# Reshaping a minibinder against ALG13

A phenylalanine on one of the target's helices sits among the binder's hydrophobic side chains, in a site where oily patches are bordered by charged residues. The target is ALG13, a UDP-N-acetylglucosamine transferase subunit from Cryptococcus neoformans, and the binder is a helical protein of 90 residues.

Target sequence: MAHPFTLLVTVGSTLFPSLTSHVLLPTFLSLLQSLGVQRLVVQYGRAELKLQDDVKQTLNIDSQGDGIGVWSDNDGDRVRDEKQNGMVVEVMRFTNDFEGLVGKSDAVISHAGSGSILTVLRRAPPIPLLVVPNRSLMDDHQSELADALYKDGYVMVASVEDLEEKVQPFLKIWPSQAKLFPETRKEVFREVVDDLMGYD

Starting binder: SKKVREAFMRDVKKEFQKIFDPNLTPIDNLKRLVITDRFQNVLNKHAEKLGPAKAAAIQDLADEVKDSGDGKMEDDDFETQIAMIAILLK

Predicted starting complex, target first:
Amino acid sequence: MAHPFTLLVTVGSTLFPSLTSHVLLPTFLSLLQSLGVQRLVVQYGRAELKLQDDVKQTLNIDSQGDGIGVWSDNDGDRVRDEKQNGMVVEVMRFTNDFEGLVGKSDAVISHAGSGSILTVLRRAPPIPLLVVPNRSLMDDHQSELADALYKDGYVMVASVEDLEEKVQPFLKIWPSQAKLFPETRKEVFREVVDDLMGYD
Amino acid sequence: SKKVREAFMRDVKKEFQKIFDPNLTPIDNLKRLVITDRFQNVLNKHAEKLGPAKAAAIQDLADEVKDSGDGKMEDDDFETQIAMIAILLK
């Protein structure tokens, strides 16, 4: 039985409207659908969602800021009877079960919060992670962690502006290239312990 | 830089060896270390040279262990955060 390929975009409890509004642009939704994403979940945190009218109508966002709908390209040239079922798009401001939300996902795009990164990287089986630091916060230590993990091969890193370029390699190539943090973390931990014990 | 990392780890090593209990696992010994005032003093001593990202990551781990009590933070979560800090310190 096949589960729908699910992409999670998450920003924790932060203000990151540039990321969440970008991934909900019609052109980006169409790109995700073309790449085989069947379910998009956007957990958008404290910011208001800035949506174009057709996306806003599709999602029917309630008073709590939650919404769900089915996105399909409006293309007069397409054969409507053969159309895909569309992509399920779900938005939510917060979740009380972030670990469960990650566990239902096949790939994650996340802000650079260390708690969110930790939750994804520790999953077994591993889930691919692309980290988007929020440069508008002027928070260099979030960028530094993401860059260190990228350098060691655990995550991809992108800016919001780079997402169109990065999302295809992220979904199609990165899952086979990523170093698997659950497999290597014990070795890294042992190296720390050996150093503290005075063993080389 | 490598020298900053080495100086920090040298001081951490001294404090680790002072508290080390051979009847406890390495994980439990490290959890005991990071909640001590002596470890906090080491972190405070090196924080400026380490920089805000590294200092905050280490402080956040110590705070999480303190808030959860030694036995409440899961070993896999602790190992994972230590590994992330080690990668960040490189």

Every structure and every effect on binding here is a computational prediction, not a measurement.

Initially, binder helix 5 lies across the target's Leu118, Leu145, Phe181 and Phe189. Helices 1 and 2 cover the target's stretch from Phe189 to Met197, while helix 4 meets its His141 and Glu144. Each trial modifies the baseline, the best binder so far.

## Trial 1: Ala53→Arg

For this binder, Ala53→Arg is predicted to help binding. On helix 4, alanine simply rests against the target's His141 and Glu144. Arginine keeps that packing, forms a salt bridge with Glu144, and hydrogen-bonds to the target's Ser143 and Asp140 backbone. A long, positive side chain plausibly suits this acidic edge.

Binder Asp60 and Glu64 also gain hydrogen bonds, although helix 1 loosens around target Leu196. Arg53 enters the baseline.

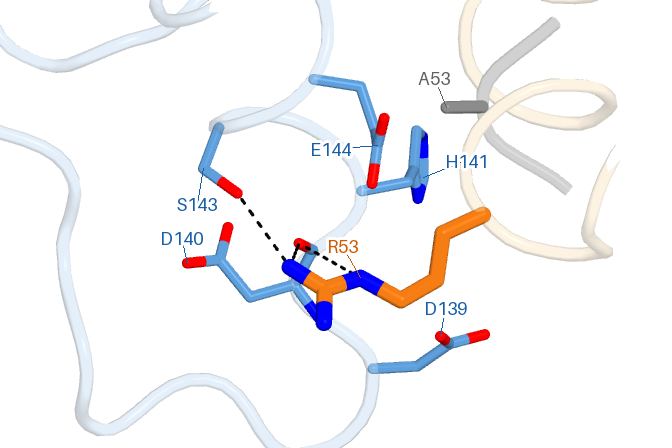
Ala53→Arg beside target Asp140, His141, Ser143 and Glu144, with the old side chain gray, the new one orange and target residues blue. Throughout, dashed lines are the polar contacts of just the one model drawn; some don't hold up in repeat predictions, and the text doesn't count them.

## Trial 2: Lys13→Asn + Lys54→Asp + Met84→Trp + Ile87→Met

In our computational screen, this set is predicted to weaken binding greatly. In the baseline, Met84 and Ile87 on helix 5 cover the hydrophobic patch around target Leu149, Lys13 touches target Leu196, and Lys54 grazes target Glu144.

The variant cannot be placed reliably, so its contacts are unknown. Tryptophan may be too bulky, or aspartate may repel Glu144, but neither is tested alone. The baseline stands.

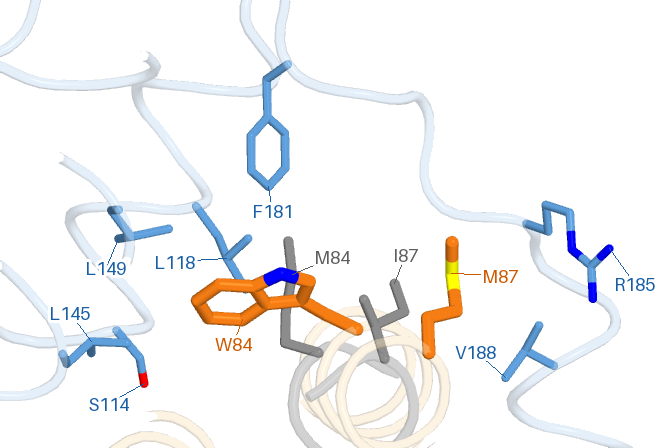
Met84→Trp + Ile87→Met near target Leu118, Leu145, Leu149 and Phe181, with the old binder overlaid on the new pose.

## Trial 3: Met9→Phe + Ala56→Arg + Ile82→Met + Lys90→Leu

This variant loses much of its predicted affinity and is dropped. Beforehand, Ile82 on helix 5 nestles against target Phe189 and Val192, and terminal Lys90 pairs with target Asp152. Ala56 meets target His141, while Met9 only brushes the surface.

No dependable binding arrangement emerges. Leucine cannot preserve the salt bridge, and flexible methionine might fit less snugly than isoleucine, though the cause remains unresolved.

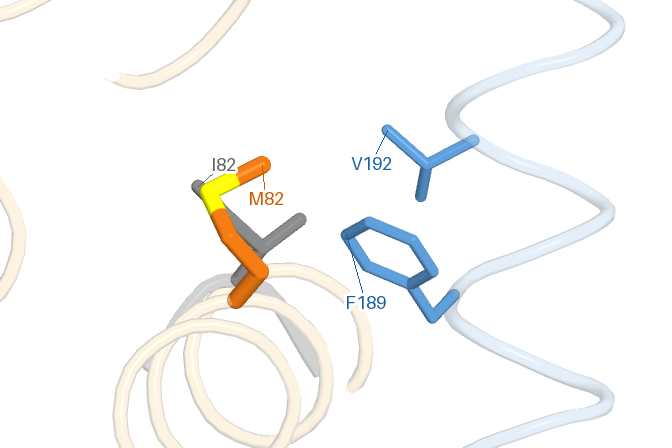
Ile82→Met beside target Phe189 and Val192.

## Trial 4: Ala56→Asn

The Ala56→Asn substitution leaves predicted affinity about the same. Both residues lie against target His141 from helix 4, and the amide adds no hydrogen bond. Binder Arg53 loses its hydrogen bonds and salt bridge at no evident cost, a warning against treating any one of them as essential. Alanine stays.

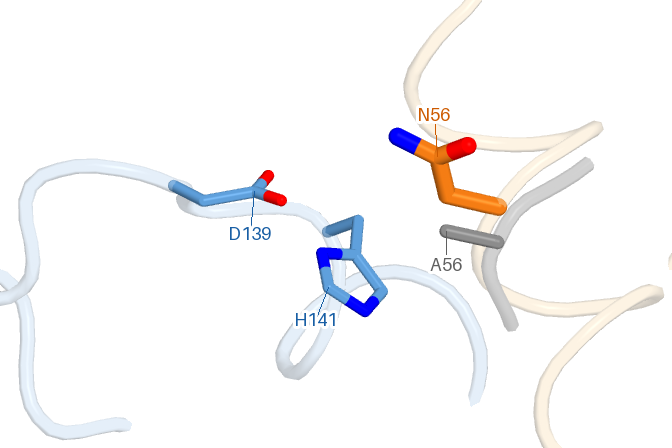
Ala56→Asn beside target Asp139 and His141.

## Trial 5: Met9→Leu + Arg53→Ala + Glu79→Gln

If these substitutions are introduced, the computed verdict is weaker binding. Returning to Ala53 removes the polar contacts with the target's acidic edge. On helix 5, Gln79 still touches target Phe189 but lacks glutamate's salt bridge to target Arg185. Position 9 remains marginal.

Losing complementary charges is a reasonable explanation, consistent with trial 1, though their shares cannot be separated. The baseline is unchanged.

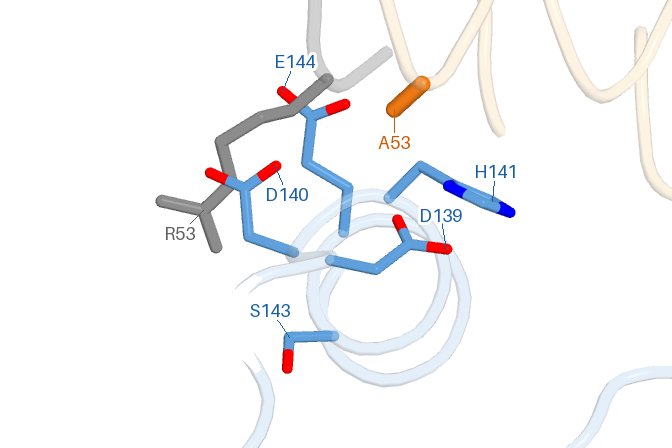
Arg53→Ala beside target Asp140, His141, Ser143 and Glu144.

## Trial 6: Phe16→Val + Pro26→Asn + Thr80→Val + Lys90→Arg

For this binder, the combination is modelled as roughly binding-neutral. The smaller Val16 on helix 1 keeps target Met197 but releases Leu196, while Asn26 on helix 2 settles against target Val193 and Met197. Val80 trades target Leu118 for Arg185. Arg90 preserves the bridge to target Asp152 but approaches the target's positive Lys179. Gains and losses may cancel, and nothing is carried forward.

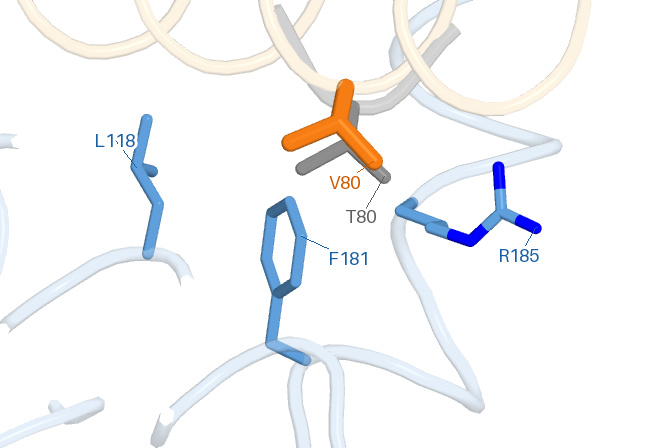
Thr80→Val among target Leu118, Phe181 and Arg185.

## Trial 7: Ala56→Lys + Glu64→Leu + Asp77→Ser

Our screen predicts that this trio weakens binding sharply. On helix 4, Lys56 scarcely reaches target His141, and Leu64 gives up a hydrogen bond to target Ser114 without packing firmly. On helix 5, Ser77 loses the salt bridge to target Arg122. Binder Arg53 sheds contacts too. Polar links seem to be surrendered for little return, and the set is rejected.

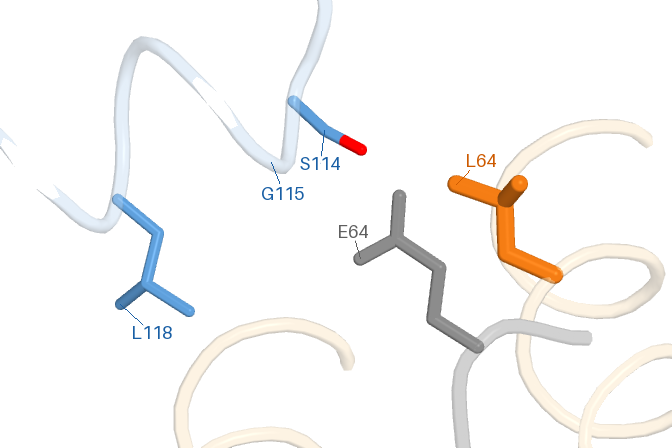
Glu64→Leu beside target Ser114, Gly115 and Leu118.

## Trial 8: Gln17→Leu + Ile27→Met + Asp77→Gln

This variant is expected to lose affinity. Leu17 on helix 1 finds target Tyr199, and Met27 on helix 2 maintains contact with target Phe189. Gln77 replaces the salt bridge to target Arg122 with a hydrogen bond and packing, while binder Arg53 loses its polar links. Such losses might add up, but no single cause is isolated. The baseline holds.

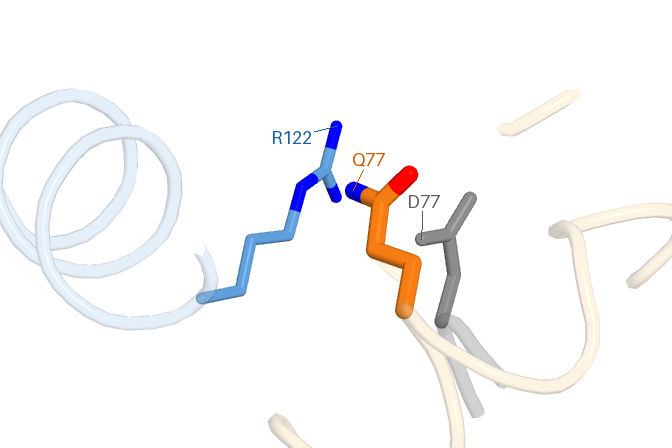
Asp77→Gln beside target Arg122.

## Trial 9: Val34→Leu + Ala56→Lys + Ala62→Val + Gln81→Val

Together, these substitutions boost predicted affinity. Lys56 now forms a salt bridge with target Asp139 while resting on His141. On helix 5, Val81 packs against target Leu118, a hydrophobic partner that glutamine only skimmed. Leu34 and Val62 make no steady target contact, though they could alter the binder's internal packing.

All four join the baseline. Lys56 makes no such bridge in trial 7, so its value probably depends on its surroundings.

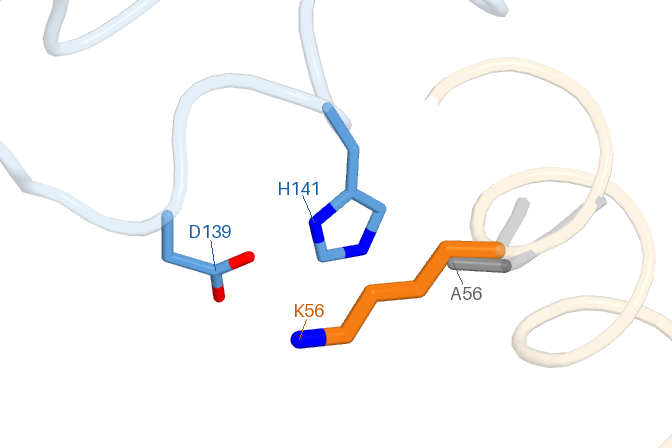
Ala56→Lys beside target Asp139 and His141.

## Trial 10: Ile27→Phe + Lys56→Asn + Glu64→Asn

With these substitutions, the predicted verdict is impaired binding. Asn56 reduces the salt bridge with target Asp139 to a hydrogen bond. The shorter Asn64 still bonds to target Ser114 but misses the Gly115 backbone. Phe27 keeps touching target Phe189, while binder Thr80 and Met84 slip off target Leu118. Both the lost charge pair and looser packing could matter. None is kept.

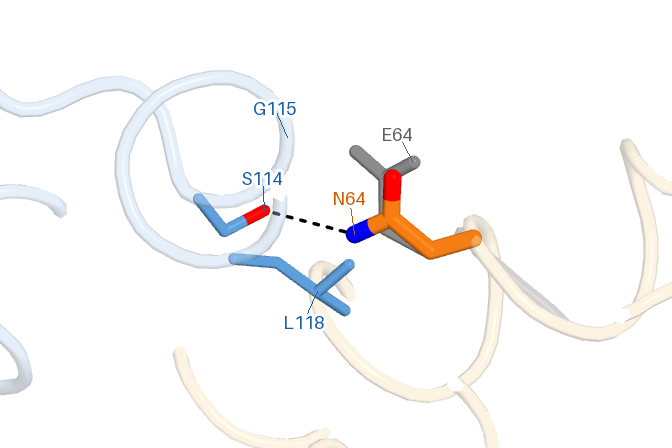
Glu64→Asn beside target Ser114, Gly115 and Leu118.

## Trial 11: Val81→Ile

For this binder, Val81→Ile is computed to be about neutral for binding. Either branched side chain sits against target Leu118, suggesting that valine is already large enough. Binder Asp76 and Glu79 gain salt bridges to target Lys186, while Met84 leaves target Phe181. Valine remains.

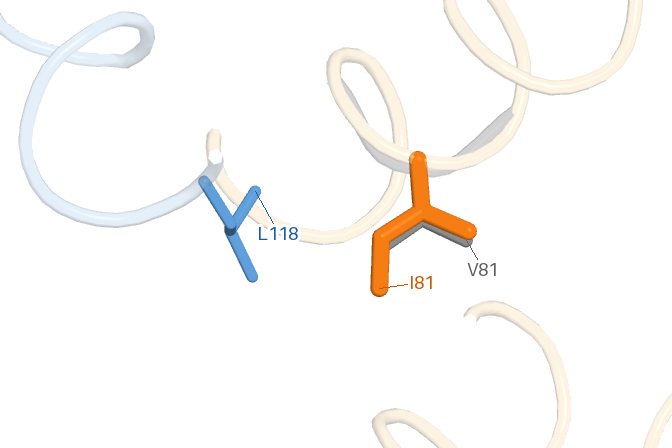
Val81→Ile beside target Leu118.

## Trial 12: Ser1→Asn + Met84→Leu + Ile87→Met

In our screen, this set is predicted to leave binding essentially unchanged. Leu84 retains target Leu118, Leu145 and Phe181, exchanging Ile117 and Leu121 for Leu149. Met87 touches the same partners as isoleucine, and position 1 has no lasting target contact.

The patch apparently accepts various medium-sized hydrophobic residues, making Met87 a less likely culprit in trial 2. The baseline stays.

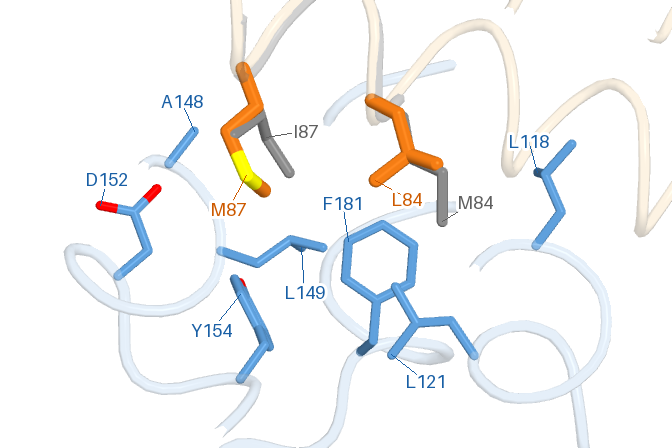
Met84→Leu + Ile87→Met among target Leu118, Ala148, Leu149, Tyr154 and Phe181.

## Trial 13: Phe20→Lys + Glu64→Leu + Asp77→Ser

This variant gains slightly in predicted affinity. Leu64 exchanges hydrogen bonds for packing against target Ser114, Gly115 and Leu118, plausibly extending the hydrophobic interface. Ser77 holds target Arg122 through a hydrogen bond instead of a salt bridge. In a binder loop, Lys20 touches target Met197, as phenylalanine does.

All three are adopted. Leu64 and Ser77 also feature in trial 7's steep decline, so the different residues now at positions 20, 34, 62 and 81 may help accommodate them.

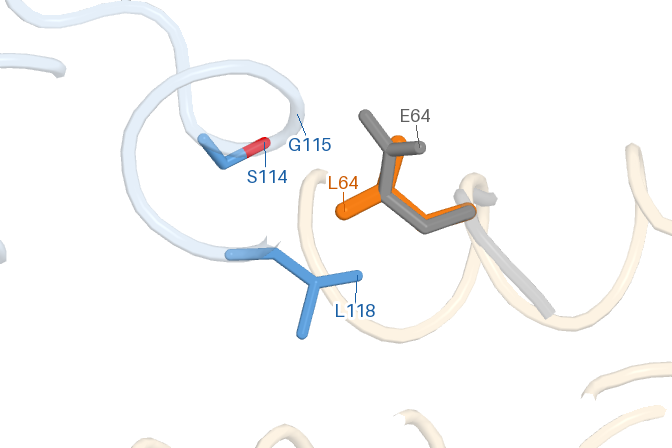
Glu64→Leu with target Ser114, Gly115 and Leu118.

## Trial 14: Leu61→Ala

The Leu61→Ala substitution largely spares predicted affinity. Shortening this helix 4 residue removes its contact with target Leu145, leaving a faint touch on Ser114. Binder Met84 and Leu88 also cover Leu145, perhaps making the leucine dispensable. The substitution is not retained.

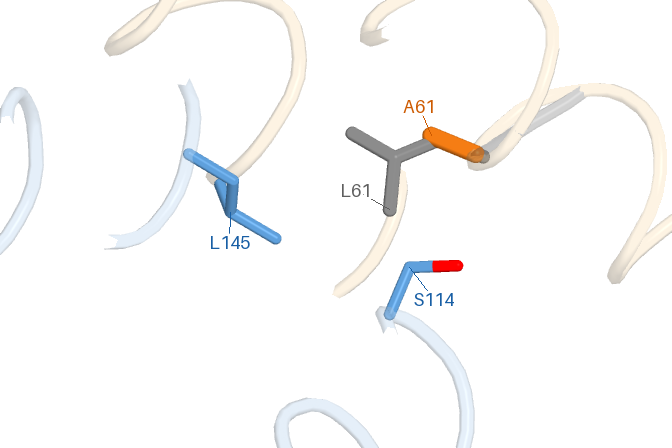
Leu61→Ala near target Ser114 and Leu145.

## The resulting design

The best design comes from trial 13 and carries Phe20→Lys + Val34→Leu + Ala53→Arg + Ala56→Lys + Ala62→Val + Glu64→Leu + Asp77→Ser + Gln81→Val. Its interface is modelled with confidence, and it is predicted to bind far better than the starting binder.

Final binder: SKKVREAFMRDVKKEFQKIKDPNLTPIDNLKRLLITDRFQNVLNKHAEKLGPRKAKAIQDLVDLVKDSGDGKMEDDSFETVIAMIAILLK

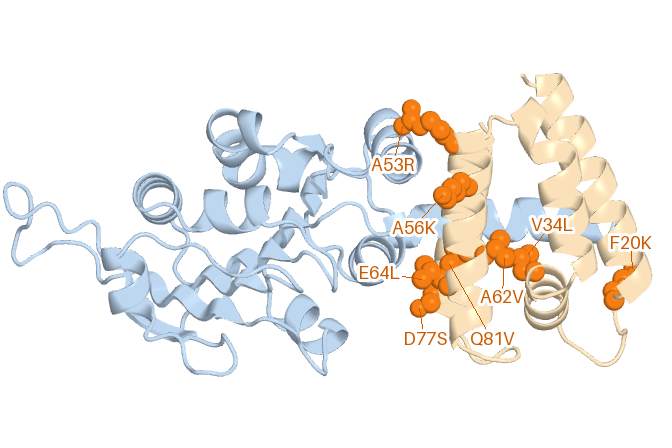
The whole final complex, with the target pale blue, the binder pale orange and side chains that differ from the start as orange spheres.

## What ALG13 wants from a binder

The predictions favor a hydrophobic center. Binder position 81 suits valine or isoleucine against target Leu118, and positions 84 and 87 accept medium-sized nonpolar residues. Binder Ile27, Leu30, Phe78 and Ile82 surround target Phe189, although none is tested alone.

Around that center, they favor complementary charges. Arg53 facing target Glu144 has the clearest support, while Lys56 facing target Asp139 belongs to a beneficial combination. The best design also retains acidic Asp76 and Glu79 near target Arg185, and a positive residue at 90 for target Asp152.

The predictions discourage combinations that strip these charges or put bulky tryptophan at 84. Binder Leu64 and Ser77 call for care: they fare well in the variant where leucine packs firmly and serine still reaches target Arg122.